Engineer: The target is a phage protein from the Terrabacteria group, possibly just one domain of it: MRYDTEVTFVIEKDGFYDPELGEHVEPTLVETVKLANVTDLGTDRSKTLFGDIKQGAKVIRLLRPYTKEWDYVLIFNKLRRKTEKFEIITERNLRLKNTFIVQEVAFGG

The starting design is a 74-residue minibinder: MSLREKAEDLVRRAERVLEALEYVESEDEVLTGIAVLHNYRREFRRAVANYRGGRREIRRLFREIDRVLEELLQ

Predicted complex (target, then binder):
Amino acid sequence: MRYDTEVTFVIEKDGFYDPELGEHVEPTLVETVKLANVTDLGTDRSKTLFGDIKQGAKVIRLLRPYTKEWDYVLIFNKLRRKTEKFEIITERNLRLKNTFIVQEVAFGG
Amino acid sequence: MSLREKAEDLVRRAERVLEALEYVESEDEVLTGIAVLHNYRREFRRAVANYRGGRREIRRLFREIDRVLEELLQ
């Protein structure tokens, strides 16, 4: 198992009004890059067992737990030569927080 | 397709996935089954909110999906 794929975990911090400052604080993005093993779901036998499977699901595996909150991840797809956005479906081994099942989503607003 | 027909189709598809999980042989197949069930649960939540026919049987299926997901996620 090789941990050679960069995965960028992103959390969006909303802007807000600070009544003590009397001004708005701008929204920000916090990004954390980790090396991970990333594989696609939906092999040939899986398609036989479960039928039509929604494309774009992946498994992200980390050597160490990632316990910070995050809204989505970004992964560069070398074959398509573009960055793809994923949101969580669920975690495997919940107490260890080192394996995430994610689904590709559109970039949006 | 009507709300009833969508709900009945989701039930049939979810039952086939639950049955197929008895034949999984690899971690990839287990993880794929988890993803498929999770997506069906999400679709069901929306369908059940708007469709009341057969609610007791649909709720039993929800509970079975939740139970299986909890076992697989351990």

What does the site look like?

Analyst: The target offers a helix bearing R45, L49 and F50, strands bearing V59, R61, T99 and I101, and loops including L41 and I89 to L96. The binder's first helix leans on target L49 and F50, while its second stretches across the site. Binder E25 and E29 form salt bridges with target R45, and binder E27 with target R61. Every structure and binding outcome here is computed, not measured.

Engineer: What does D28V+A35G do?

Analyst: It comes out far behind in the prediction, with no reliable binding pose. In the binder's second helix, D28 grazes target L41, and A35 grazes target L41, I89 and I101. Valine removes a polar group and glycine tends to loosen helices, so either could be responsible.

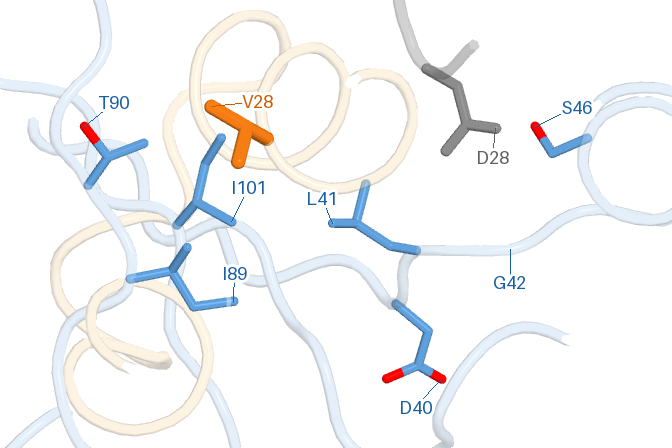
D28V overlaid on the earlier pose near target L41, G42 and S46, with the old side chain gray, the new one orange and target residues blue. Throughout, dashed lines are the polar contacts of just the one model drawn; only those that persist from model to model count as bonds in the text.

Engineer: And V24E+E27W+L73R?

Analyst: The prediction puts it far behind, without a dependable pose. Binder loop residue V24 gains a charge beside target L49 and F50, and binder E27 loses the acid that pairs with target R61. In the third helix, L73 rests against target R92, which an arginine might repel.

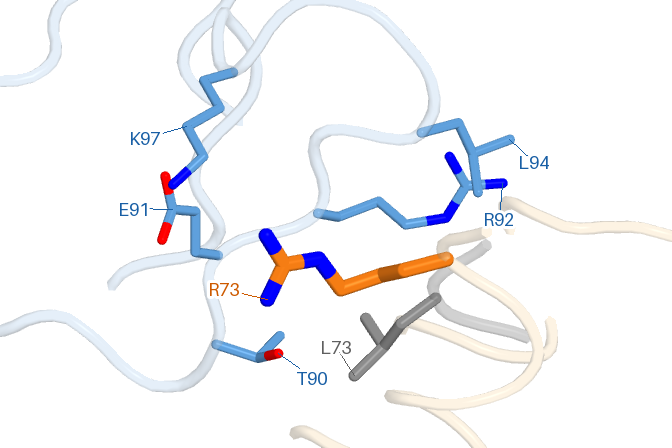
L73R with target E91, R92 and L94.

Engineer: How about E29D+I34W?

Analyst: This variant comes out behind, and its predicted placement is uncertain. Binder E29 lies against target R45 and L49, and aspartate has less reach. Tryptophan may be too bulky where binder I34 meets target I101.

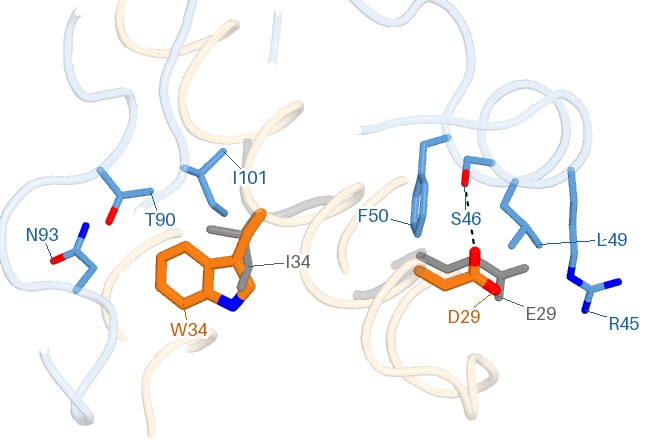
E29D+I34W with target R45, L49 and I101.

Engineer: What happens with E27L+Q74H?

Analyst: It comes out behind in the prediction, with no settled pose. Leucine cannot keep binder E27's salt bridge to target R61. That seems likelier to matter than the binder's terminal Q74, which only brushes target N93, but the two are not separated.

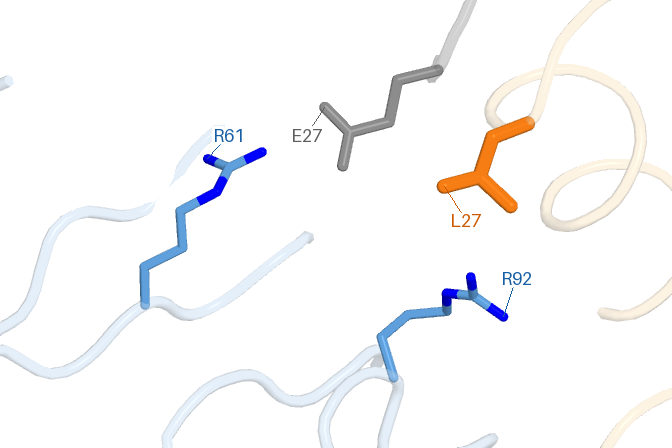
E27L with target R61 and R92.

Engineer: What about V24I+A35E?

Analyst: Far behind in the prediction, and no trustworthy pose emerges. Isoleucine slightly enlarges the binder's loop residue. Glutamate at binder position 35 would bring a charge toward hydrophobic target L41, I89 and I101, a plausible cost.

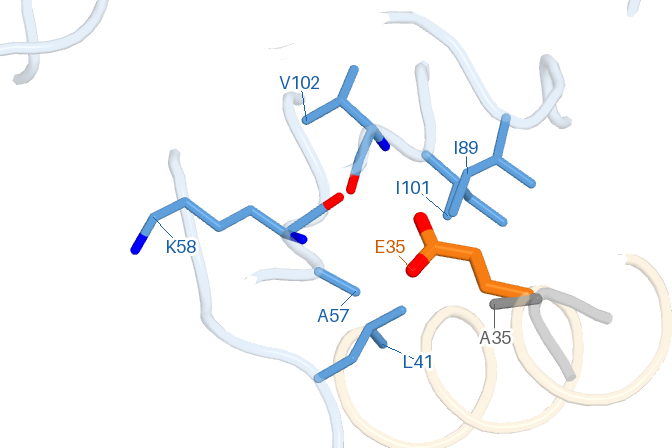
A35E overlaid on the earlier pose near target L41, I89 and I101.

Engineer: And D28E+T32A?

Analyst: This pair comes out ahead in the prediction. Where binder D28 only grazed target L41, the longer E28 forms a salt bridge with target R61, while binder E27 loses its own. Binder T32 touched target S46, F50 and I53; alanine keeps just F50 but suits a helix better. Either replacement may help, and both enter the working design.

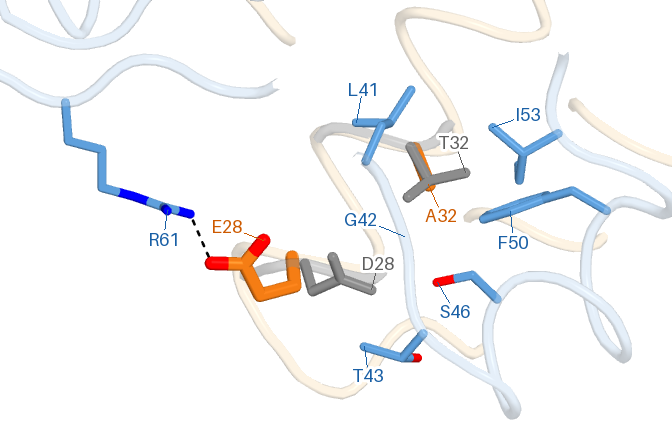
D28E+T32A with target S46, F50, I53 and R61.

Engineer: From there, what does E27L+G33M do?

Analyst: In the prediction it lands far behind, lacking a reliable pose. Binder E27 now has no lasting target contact, so a broken salt bridge is no explanation. Binder G33 sits close to target F50, where methionine may not fit.

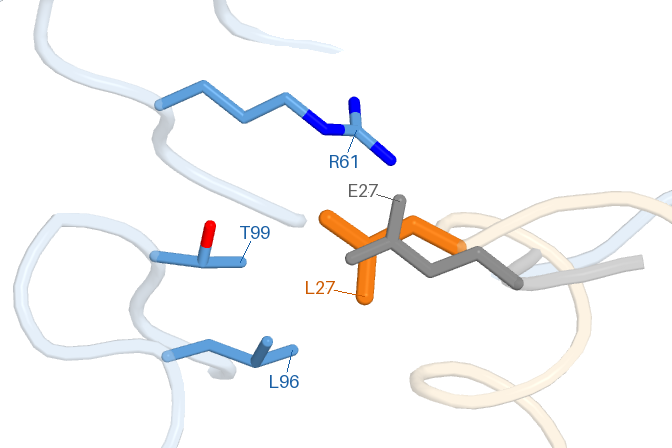
E27L overlaid on the earlier pose near target R61, L96 and T99.

Engineer: How does E28L+I34P fare?

Analyst: It comes out far behind, with no convincing predicted pose. Leucine removes the binder's salt bridge to target R61. Proline replaces the side chain touching target I101 and probably distorts the binder's second helix.

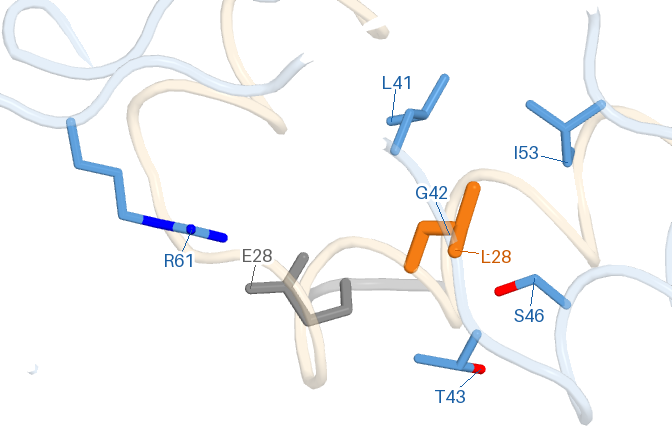
E28L overlaid on the earlier pose near target L41, S46 and R61.

Engineer: And Y23L+E27R?

Analyst: The prediction leaves it far behind, its pose unresolved. Binder Y23, in the first helix, hydrogen bonds to target R45 through its backbone, which leucine could also do. Arginine at binder position 27 might repel target R61, though that is only an inference.

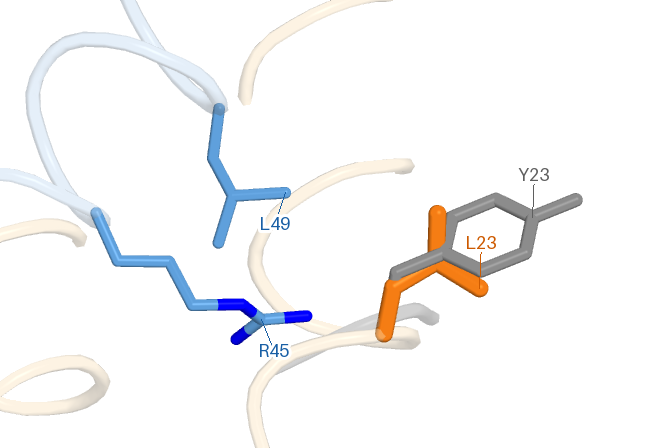
Y23L overlaid on the earlier pose near target R45 and L49.

Engineer: What about Y23F+E29V?

Analyst: That comes out far behind in the prediction, with no dependable placement. Phenylalanine removes only a hydroxyl from binder Y23. Valine abolishes binder E29's salt bridge to target R45 and is poorer in a helix, making it the likelier culprit.

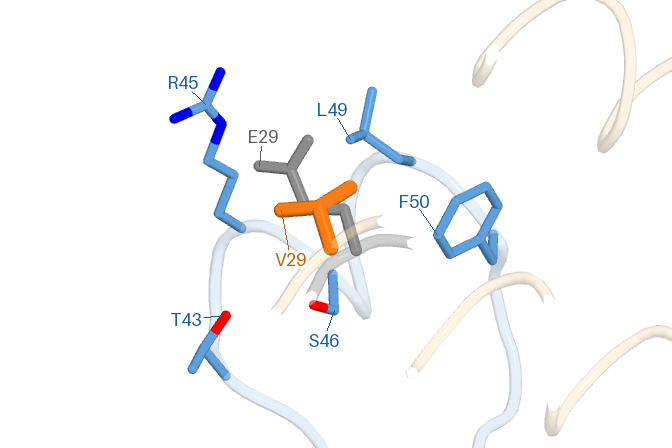
E29V with target R45, L49 and F50.

Engineer: What does V36Q+L72K give?

Analyst: A variant that comes out behind in the prediction. Binder V36 skims target F50 and I53, whereas glutamine hydrogen bonds to the backbone of target F50 and D52. Binder position 72 has no persistent target contact either way. The contacts don't explain the loss, and new hydrogen bonds evidently guarantee nothing.

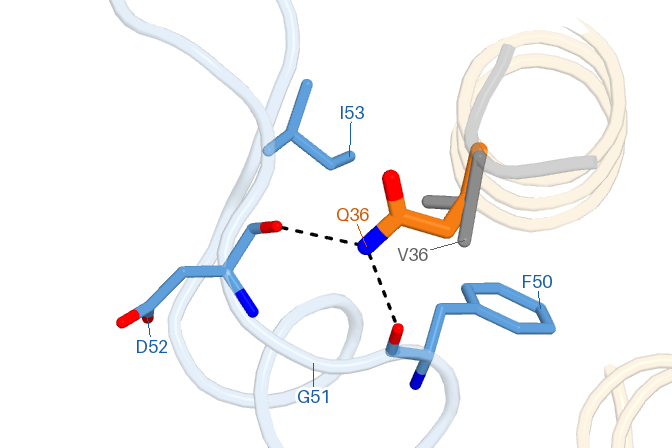
V36Q with target F50, D52 and I53.

Engineer: And L31Y+A47D?

Analyst: The prediction puts it ahead. Binder L31 touches target V59 and I101; tyrosine keeps both and reaches T99, plausibly covering the strands better. Binder E27 regains target R61, while binder E28 leaves it for target L41 and the G42 backbone. Binder position 47 stays off the interface, though its contribution cannot be excluded. Both replacements join the working design.

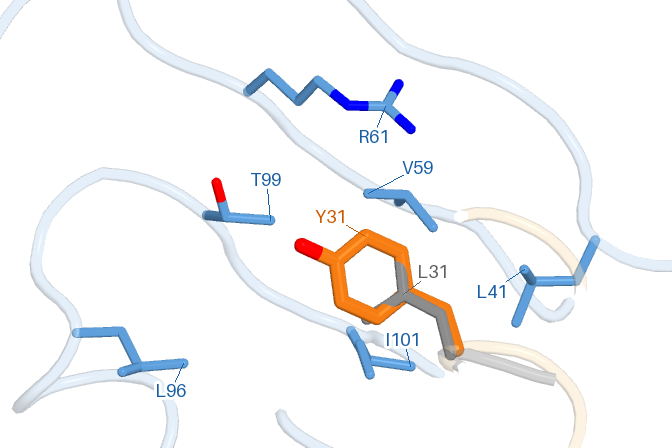
L31Y with target V59, T99 and I101.

Engineer: How about H38F+L69V?

Analyst: It comes out ahead in the prediction. In the binder's second helix, phenylalanine keeps histidine's contacts with target I89 and T90 but gives up a hydrogen bond to T90, suggesting that a nonpolar ring suits this patch. Binder A20 loses touch with target L49. Binder position 69 makes no lasting target contact before or after, yet may share the credit. The working design takes both.

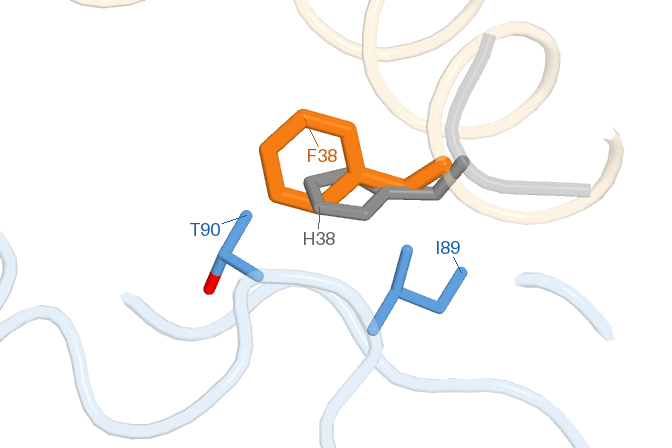
H38F with target I89 and T90.

Engineer: What happens with Y31I+I34M?

Analyst: It drops far behind in the prediction. Isoleucine at binder position 31 touches target L41 and I101 but loses V59 and T99, and methionine at 34 moves from target I101 to T90. Binder N39 gains target K54, but binder E27 loses target R61 and binder E28 its hydrogen bonds to target T43. Thinner coverage of the strands may let the helix shift.

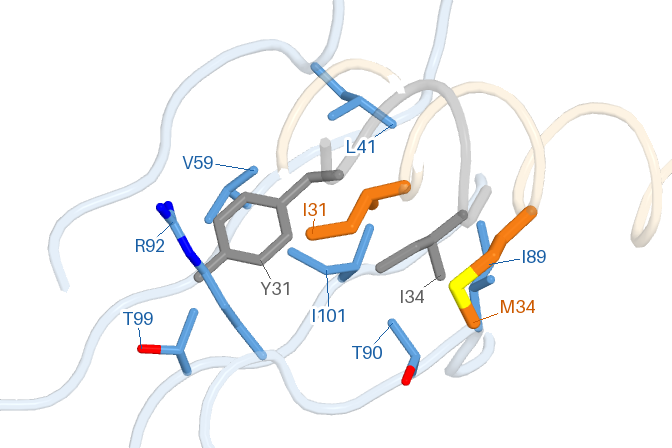
Y31I+I34M with target V59, T90, T99 and I101.

Engineer: And V24L+E25D?

Analyst: Far behind is where the prediction places it. Leucine keeps binder V24's contact with target F50, but the shorter D25 loses target R45 altogether. Binder Y23 also loses target R45, L21 loses target F50 and E28 loses target L41, although A35 gains target I89. The binder's loop seems sensitive to side-chain length.

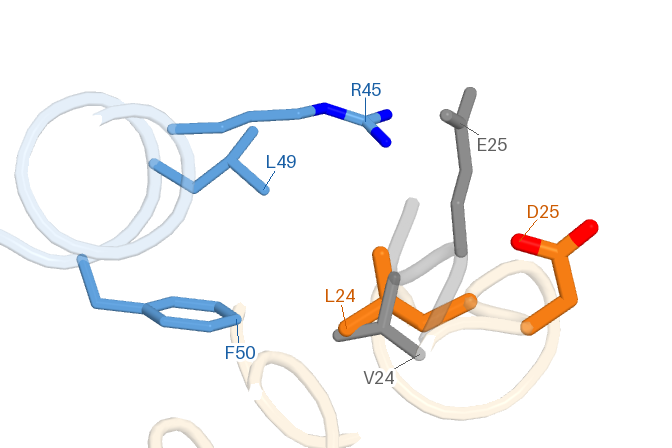
V24L+E25D with target R45, L49 and F50.

Engineer: What about E28N+R41K+V48L?

Analyst: This variant comes out ahead in the prediction. Binder E28 hydrogen bonded to target G42, T43 and S46; asparagine bonds to target T39 and R61 instead, still touching L41. Binder K41 preserves the arginine's salt bridge to target E91, and binder loop position 48 stays clear of the target. Binder N39 gains target K54, and binder D66 and E70 gain target L94, while binder V24 loses target F50 and E29 loses target S46. The helices may sit better, though no single replacement can be credited. All three enter the working design.

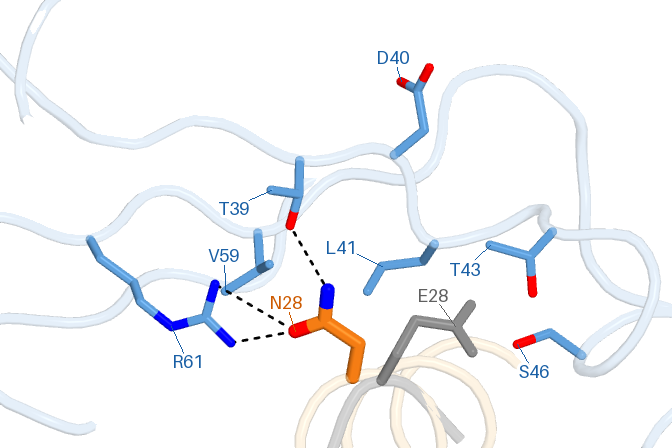
E28N with target T39, L41 and R61.

Engineer: How does E27Q+E29D do?

Analyst: It comes out behind in the prediction. Binder Q27 holds target R61 by a hydrogen bond in place of a salt bridge. Binder D29 keeps its salt bridge to target R45 and its contact with L49, but binder Y23 and E25 both lose that arginine, even as binder V69 gains target L94. The shorter acid may disturb the arrangement around the arginine, or the missing charge may matter.

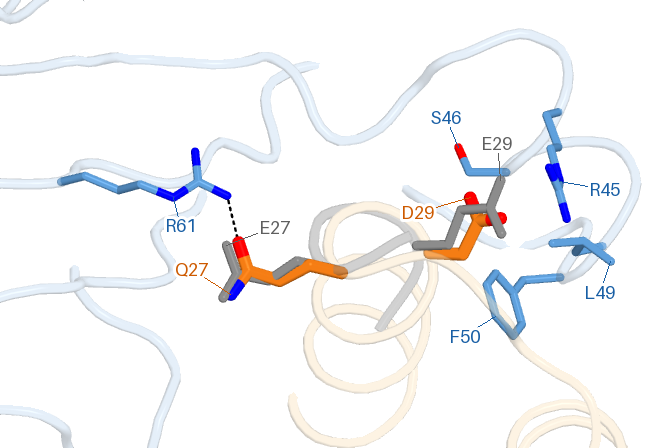
E27Q+E29D with target R45, L49 and R61.

Engineer: Which design is best overall?

Analyst: The working design, which comes out far ahead of the start with a confidently predicted interface. It carries D28N+L31Y+T32A+H38F+R41K+A47D+V48L+L69V: MSLREKAEDLVRRAERVLEALEYVESENEVYAGIAVLFNYKREFRRDLANYRGGRREIRRLFREIDRVVEELLQ

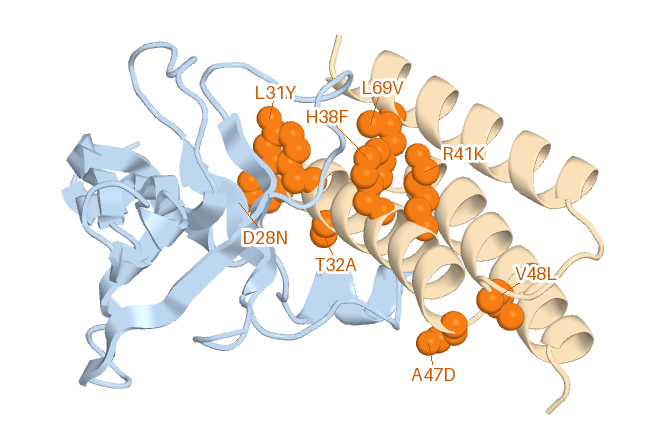
The final complex, with the target pale blue, the binder pale orange and side chains that differ from the start as orange spheres.

Engineer: So what does this target want from a binder?

Analyst: The predictions favor a second helix with a hydrophobic face: Y31 across target V59, T99 and I101, I34 against I101, and F38 against I89, T90 and L94. Target F50 is covered by binder V17, A20, L21 and a small A32.

Around that face, they favor polar partners for the target's charges: glutamates at binder 25 and 29 for target R45, glutamate at 27 and asparagine at 28 for target R61, and a basic residue at 41 for target E91. In the final model, binder R45 also pairs with target E91, and binder R13 with target D52.

Since replacements came in groups, the cautions are inferences. The predictions argue against shortening or neutralizing those glutamates, putting hydrophobic residues at binder 28, losing the ring at 31, enlarging V24 or G33, replacing I34, and placing glycine or an acid at 35.